The target was a toxin-antitoxin system protein from Campylobacterota, or possibly one domain of it, and the binder was a nanobody.

Target sequence: MKRFDEWNDLKKDLDEKEEFVIPKEREVYWASIGENIGYEQNGKGGSFSRPVLIVKKYSKNMFFGVPLSTQIKEGSFFYNFTFLDETSNALIVQSRLFDAKRLENRLGMISEEDFENIKGKIKVLLGM

Starting nanobody: ELQLVESGGGLVQAGGSLTVSCAASGSSFGVVPTGWSRQAPGKERELVAEIDHNGRINYADTVKGRFTISRDNAKNTLYLQMNSLKPEDTAMYYCAAKGLYGSDDGGYDYWGQGTQVTVSG

Structure prediction before any mutation:
């Protein structure tokens, strides 16, 4: 059973945050992405968090991000790479707009090569 | 992947102090949750202390006020300072860390081999 009620409590706290990290492109952060519907990506643990790559900063408040995972998957929905010496998978199909209030501690920065490849996969997936 | 090696265990008298260390290898050590667990003979392994991914520290009730966890990211080392030791603190002490992508059950993904702490008297 999904933890929707627990997430709802945390979501209210996140929405009330007055200070938050300003997103920076190509950086990866822990981010509270919550408990979501169907095949949408969920966060893990008590903070409902997952590493998220910042692809495009729209403002101090909003960014376009891609959640990361460890499981190797093939195809246009995914991009496999190494981050912080761990096998990583960018979940291209799960990319979306996020509010900066979701951001927690910084994990690091991905390589320029991986960043360009991820952006390329997003363009293809969107039919651009 | 993270590799974890504990050291510093030994025999100590009740009321004494001991610090155990965990040497970590891997680039994610400073940014993932990490902690200490212990297992006494015939008992289940229990969480002793942890640092979460936001740097917040939690202790088991049985050790609060006596044990201190700390992490030195420059040395890639996790410490557990144990004061006012009691015979019931006798256990194998394990260093543990979560992976960047962790399991859904909140469990630790990487474990050391453990270091024995024995409290006599």
């Amino acid at each position: 059973m999904k933890r929707f009620d627990e997430w709802n409590d945390l979501k209210k706290d996140l929405d009330e945050k007055e200070e938050f990290v300003i997103p920076k492109e190509r950086e990866v952060y822990w981010a509270s992405i919550g408990e979501n519907i169907g095949y949408e990506q969920n966060g893990k643990g008590g903070s409902f968090s997952r590493p998220v790559l910042i692809v495009k900063k729209y403002s101090k408040n909003m960014f376009f991000g891609v959640p990361l995972s460890t499981q190797i998957k093939e195809g246009s929905f995914f991009y496999n790479f190494t981050f912080l010496d761990e096998t990583s998978n960018a979940l291209i199909v799960q990319s979306r707009l996020f509010d900066a209030k979701r951001l927690e501690n910084r994990l690091g920065m991905i390589s320029e090569e991986d960043f360009e490849n991820i952006k390329g996969k997003i363009k293809v997936l969107l039919g651009m | 992947e993270l590799q974890l090696v504990e050291s510093g265990g030994g025999l100590v008298q009740a009321g004494g102090s001991l610090t155990v260390s965990c040497a970590a290898s891997g680039s994610s050590f400073g940014v993932v949750p990490t902690g200490w667990s212990r297992q006494a003979p015939g008992k289940e392994r229990e969480l002793v202390a942890e640092i979460d991914h936001n740097g917040r520290i939690n202790y088991a009730d049985t050790v609060k006020g006596r044990f201190t966890i700390s992490r030195d990211n420059a040395k890639n080392t996790l410490y557990l300072q144990m004061n006012s030791l009691k015979p019931e603190d006798t256990a194998m002490y394990y260093c543990a860390a979560k992976g960047l992508y962790g399991s859904d059950d909140g469990g630790y993904d990487y474990w050391g081999q453990g270091t024995q702490v024995t409290v006599s008297g």

The target's site spanned strands and loops. Its Leu84, Asp85 and Glu86 met the binder's CDR1, while Trp30, Glu104 and Asn105 met CDR2. A partly hydrophobic surface including Pro51, Leu68 and Phe83 received CDR3, as did Lys44. Numbering runs sequentially along each chain and follows no antibody scheme. Every structure and every verdict on binding came from prediction, not measurement.

## Variant 1: P33L/Y110N

Introduced into the binder, P33L/Y110N gave a much lower predicted affinity. Pro33 in CDR1 had made no lasting target contact, and Tyr110 in CDR3 had only grazed the target's Glu86, yet the variant could not be placed reliably. The contacts did not explain the loss, and neither edit could be blamed alone.

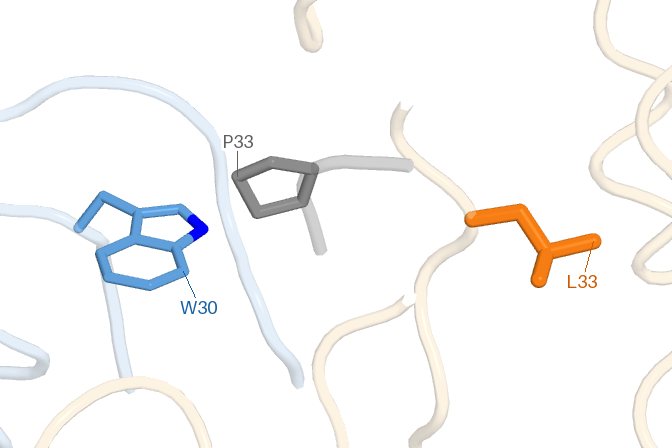
P33L laid onto the earlier pose near target Trp30, with the old side chain gray, the new one orange and the target blue. Here and below, any dashes link polar atoms that lie close in one sampled model; only those that persist from model to model count as bonds in the text.

## Variant 2: N54E

There was reason to expect that N54E made binding far weaker. Asn54 in CDR2 had rested against the target's Glu104, and with glutamate there no dependable pose emerged. Repulsion between neighboring carboxylates was a plausible cause.

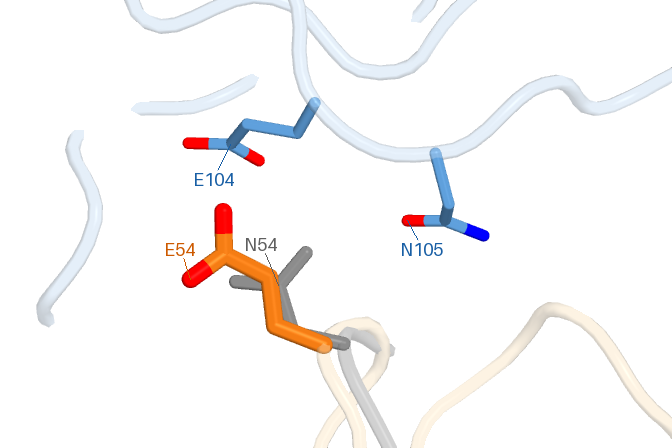
N54E with target Glu104 and Asn105.

## Variant 3: G26H

When G26H was modeled, the complex was stabilized, and this variant became the running best. Gly26 in CDR1 had only brushed the target's Asp85, whereas histidine lay against Asp85 and Glu86 and hydrogen-bonded to the latter. A hydrogen-bond donor probably suited this acidic pair. The binder's Ser27 and Ser28 also traded packing on target Leu84 for hydrogen bonds to its backbone, while Asn54 came away from target Glu104.

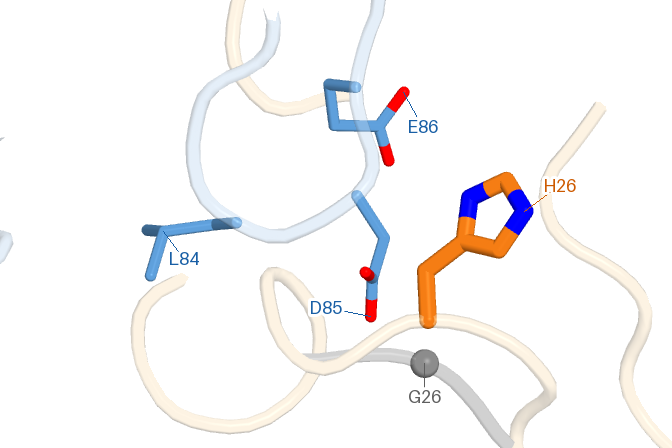
G26H with target Leu84, Asp85 and Glu86.

## Variant 4: S103F

Relative to the running best, S103F made the nanobody a much poorer predicted binder. Ser103 in CDR3 had sat against the target's Lys44, and the phenylalanine variant found no convincing placement. The ring may have been too bulky to fit beside that loop.

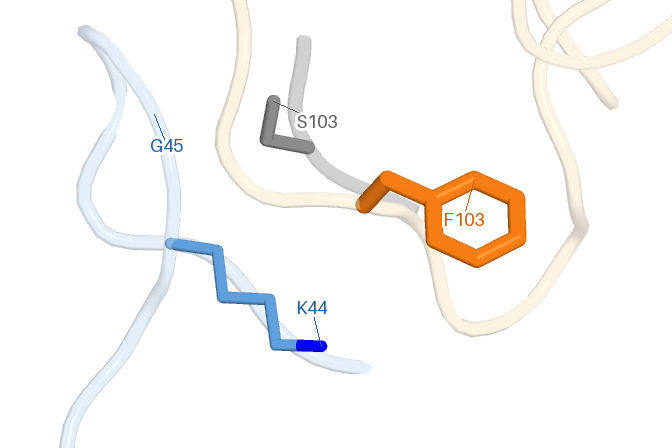
S103F laid onto the earlier pose, with target Lys44 and Gly45.

## Variant 5: H26K

The H26K edit left predicted affinity about the same and was not kept. Lysine still leaned on the target's Asp85 and replaced histidine's hydrogen bond to Glu86 with a salt bridge. Either donor seemed to serve, and a full positive charge brought no evident benefit.

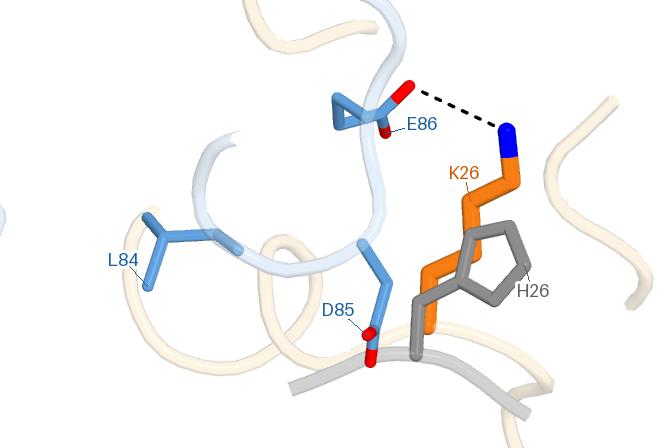
H26K with target Leu84, Asp85 and Glu86.

## Variant 6: G55T/G102S

Introduced together, G55T/G102S improved predicted affinity, and both edits were carried forward. In CDR2, position 55 lost its faint contact with the target's Asn105. In CDR3, Gly102 had skimmed target Trp30 and Lys44, and serine skimmed only Trp30. The binder's His53 also lost its packing on Trp30 and its hydrogen bond to Glu104. These changes did not account for the gain, and this variant alone could not separate the edits.

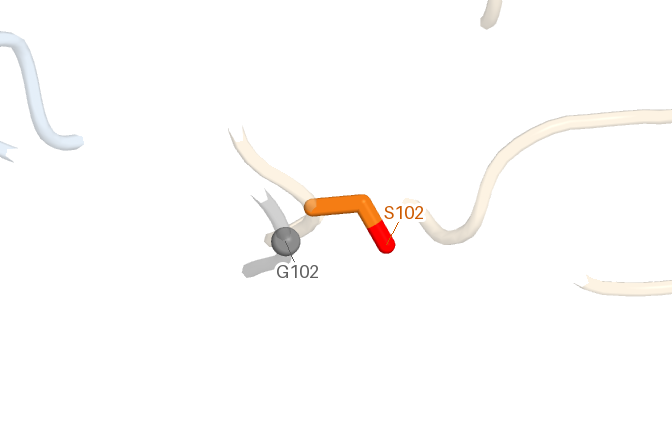
G102S, with no target residue close enough to draw.

## Variant 7: D105S

D105S was expected to make binding neither stronger nor weaker, and it was left out. Asp105 in CDR3 had packed against the target's Gly45, which serine scarcely reached, and the binder's His26 lost its hydrogen bond to Glu86. The charge at position 105 appeared dispensable.

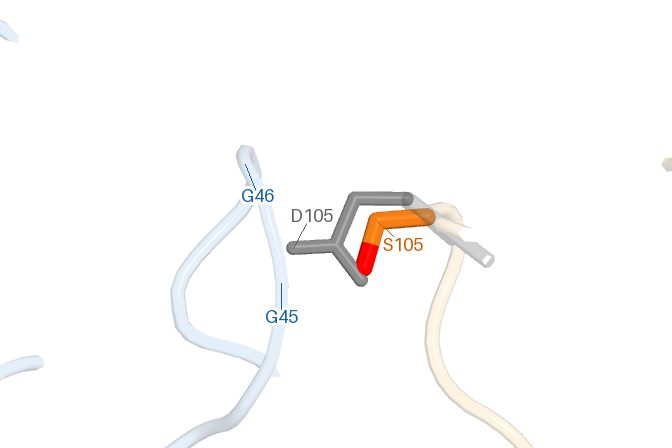
D105S with target Gly45 and Gly46.

## Variant 8: L100F/Y101L

When L100F/Y101L was modeled, the complex was greatly destabilized, with no trustworthy pose. In CDR3, Leu100 had nestled against the target's Phe83, Leu84, Glu86 and Leu107. Tyr101 had covered target Pro51, Leu68, Ser69, Thr70 and Ser88, hydrogen-bonding to Ser88 and, through its backbone, to Lys44. Both replacements were hydrophobic, so shape or hydrogen bonding probably mattered too, though the share of each edit was unknown.

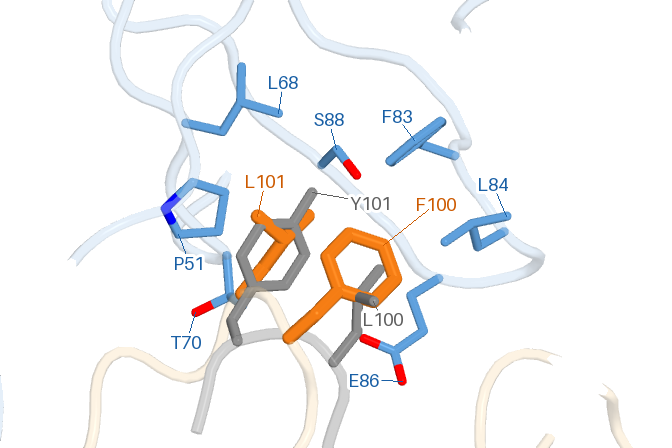
L100F/Y101L with target Pro51, Leu68, Phe83, Leu84 and their neighbors.

## Variant 9: S102A

Compared with the running best, S102A gave a far poorer predicted binder. Ser102 had lightly touched the target's Trp30, and alanine lightly touched Lys44 instead. The binder's His53 regained Trp30, but His26, Leu100 and Ser103 lost packing on target Glu86, Leu84 and Lys44, respectively. Such scattered losses suggested an effect on loop shape, since the direct contacts explained little.

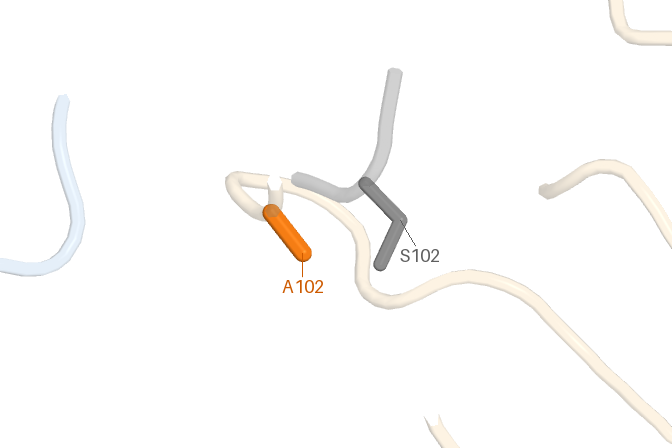
S102A, with no target residue near enough to show.

## Variant 10: S27G

The S27G edit severely compromised predicted affinity. Ser27 in CDR1 had hydrogen-bonded to the backbone of the target's Leu84 and held Asp85 through both side chain and backbone. Glycine kept only a glancing contact with Asp85, and the binder's Leu100 slipped off target Leu107. Removing the hydroxyl and loosening the loop probably both contributed.

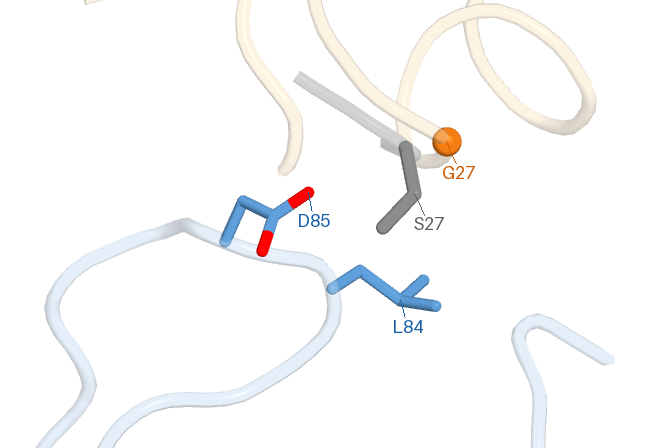
S27G with target Leu84 and Asp85.

## Variant 11: Y101T

Placed in the binder, Y101T gave a sharply reduced predicted affinity and no reliable pose. Threonine retained a hydroxyl but was probably too short to cover the target's Pro51 and Leu68 or to bond with Ser88 as tyrosine had. Replacing Tyr101 was thus enough by itself to disrupt the modeled complex.

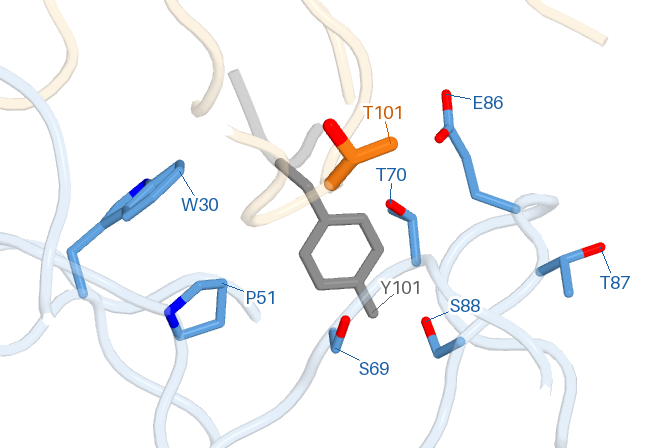
Y101T with target Trp30, Pro51, Thr70, Ser88 and nearby residues.

## Variant 12: H26G

There was reason to expect much weaker binding from H26G. Without the histidine that had engaged the target's Asp85 and Glu86, the binder had no well-defined placement. This supported the value of a donor side chain there, although the contacts did not explain why glycine fared so badly now when the starting design had docked with it.

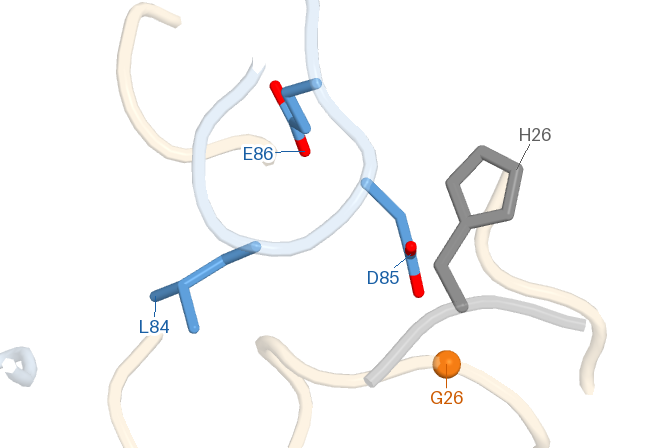
H26G with target Leu84, Asp85 and Glu86.

## Variant 13: S28T/Y101I

When S28T/Y101I was modeled, the complex was strongly destabilized and its pose became uncertain. The binder's Ser28 had hydrogen-bonded to target Glu86 and paired backbone to backbone with Leu84. Isoleucine at 101 lacked tyrosine's ring and hydroxyl, which could have sufficed given Y101T, so the effect of S28T stayed unresolved.

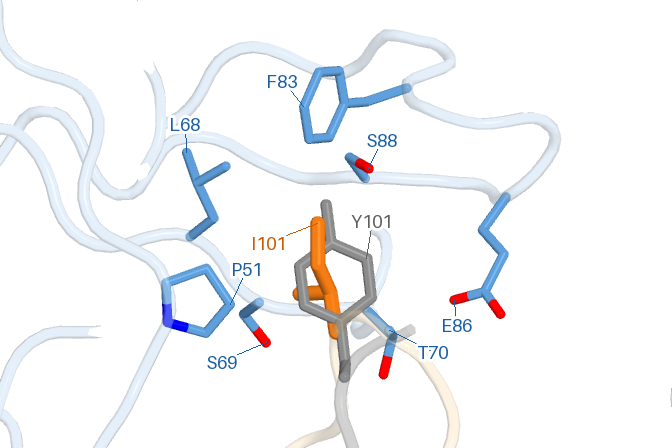
Y101I with target Pro51, Leu68, Phe83, Ser88 and surrounding residues.

## Variant 14: H53R

Relative to the running best, H53R made the nanobody a better predicted binder, and it was carried forward. His53 in CDR2 had by then kept only a marginal contact with the target's Asn105. Arginine packed against Trp30 and Asn105 and formed a salt bridge with Glu104. Its length and flat, positive tip likely suited an aromatic ring lying near an acid.

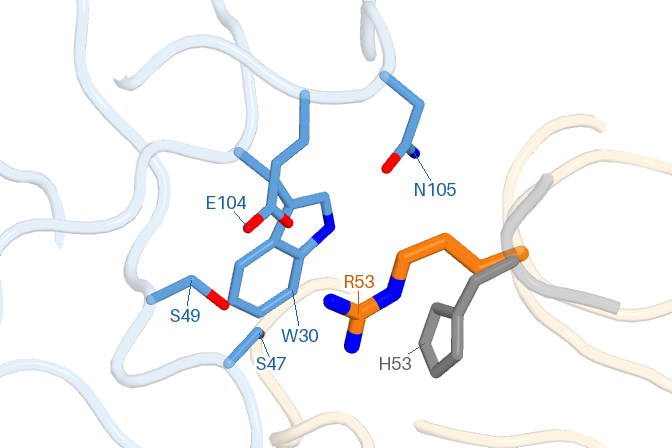
H53R with target Trp30, Ser47, Ser49, Glu104 and Asn105.

## Variant 15: D109Q

The D109Q edit spared predicted affinity but was not adopted. Neither residue at this CDR3 position made a persistent target contact. The binder's Arg53 gained a hydrogen bond to target Ser47 and its Asp104 lost packing on Gly46, with no clear net effect.

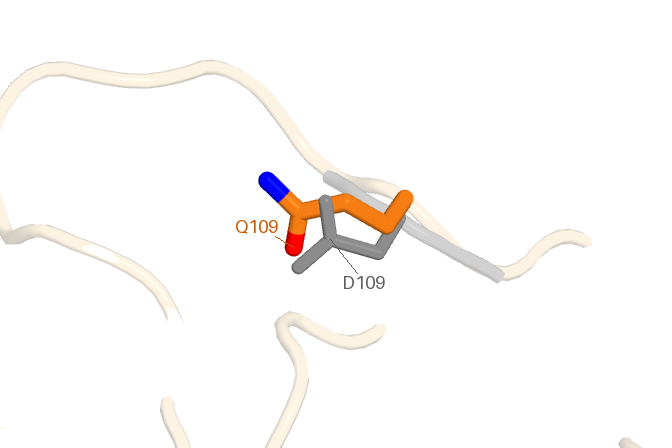
D109Q, with no target residue within drawing range.

## Variant 16: T55G

With T55G introduced, predicted affinity was conserved, and the running best kept Thr55. Neither residue held on to the target, and the binder's Asp104 again lost packing on target Gly46. This neutral reversion suggested that G102S had supplied the gain in variant 6, although it was tested only after Arg53 had arrived.

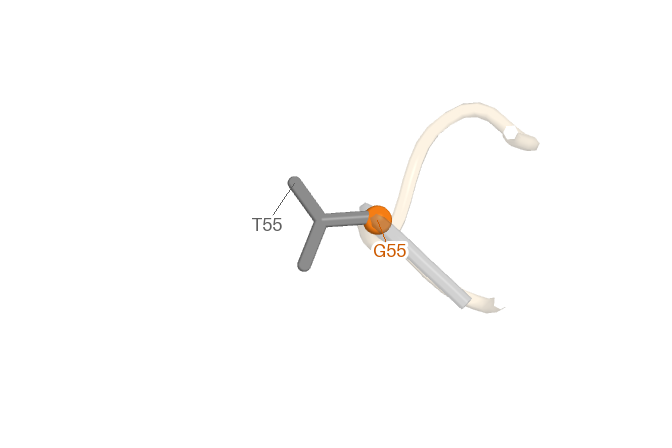
T55G, with no target residue close enough to appear.

## Variant 17: I57L

I57L was expected to leave binding much as it was, and Ile57 stayed. This CDR2 position had no steady contact with the target before or after, which probably explained why a similar hydrophobic side chain was tolerated.

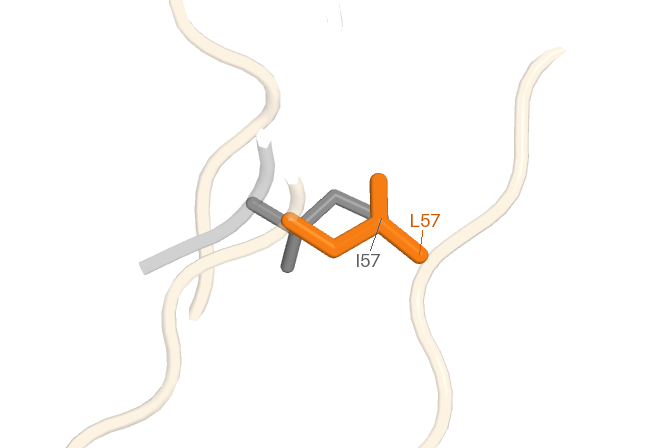
I57L, with no target residue near enough to draw.

## Variant 18: L100E/Y101A

When L100E/Y101A was modeled, the complex was heavily destabilized, and no credible pose remained. Glutamate put a negative charge where leucine had met the target's Phe83, Leu84, Leu107 and acidic Glu86. Alanine removed the side chain that had spanned target Pro51, Leu68, Thr70 and Ser88. Either edit could have caused the loss.

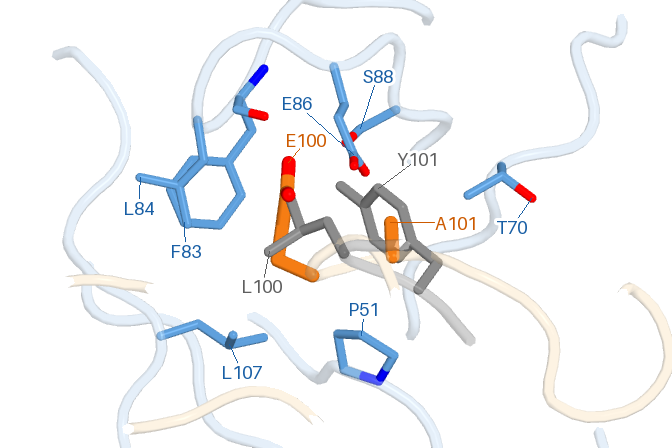
L100E/Y101A with target Pro51, Thr70, Phe83, Leu84, Glu86, Ser88 and Leu107.

## The final design and what the target favored

The best design was variant 14, which carried G26H/H53R/G55T/G102S. It was predicted to bind far better than the start, and its interface was modeled with confidence.

Final sequence: ELQLVESGGGLVQAGGSLTVSCAASHSSFGVVPTGWSRQAPGKERELVAEIDRNTRINYADTVKGRFTISRDNAKNTLYLQMNSLKPEDTAMYYCAAKGLYSSDDGGYDYWGQGTQVTVSG

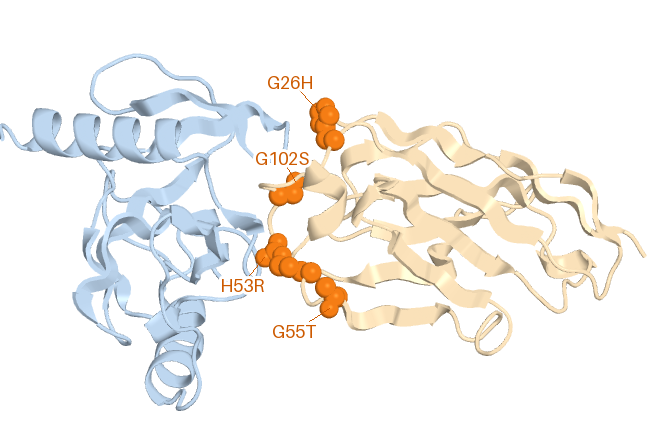
The whole final complex, with the target pale blue, the binder pale orange and side chains that differ from the start as orange spheres.

In CDR3, the predictions favored tyrosine at 101, covering the target's Pro51 and Leu68 and bonding to Ser88, beside leucine at 100 on Phe83, Leu84 and Leu107. Leu100 was never edited alone, so its case rested mainly on contacts. Serine was the preferred residue among those tried at 102 and 103. The binder's Asp104, never edited, ended up hydrogen-bonded to target Gly46 and Ser47.

In CDR1, they favored hydrogen-bond donors facing the target's Leu84 to Glu86: histidine or lysine at 26 and serine at 27, with Ser28 supported by its contacts. In CDR2, they favored arginine at 53, reaching target Trp30 and Glu104.

Binder positions 55, 57, 105 and 109 tolerated the edits tried. The predictions argued against glycine at 26 or 27, glutamate at 54, smaller nonaromatic residues at 101, alanine at 102, a bulky ring at 103, and the P33L/Y110N pair.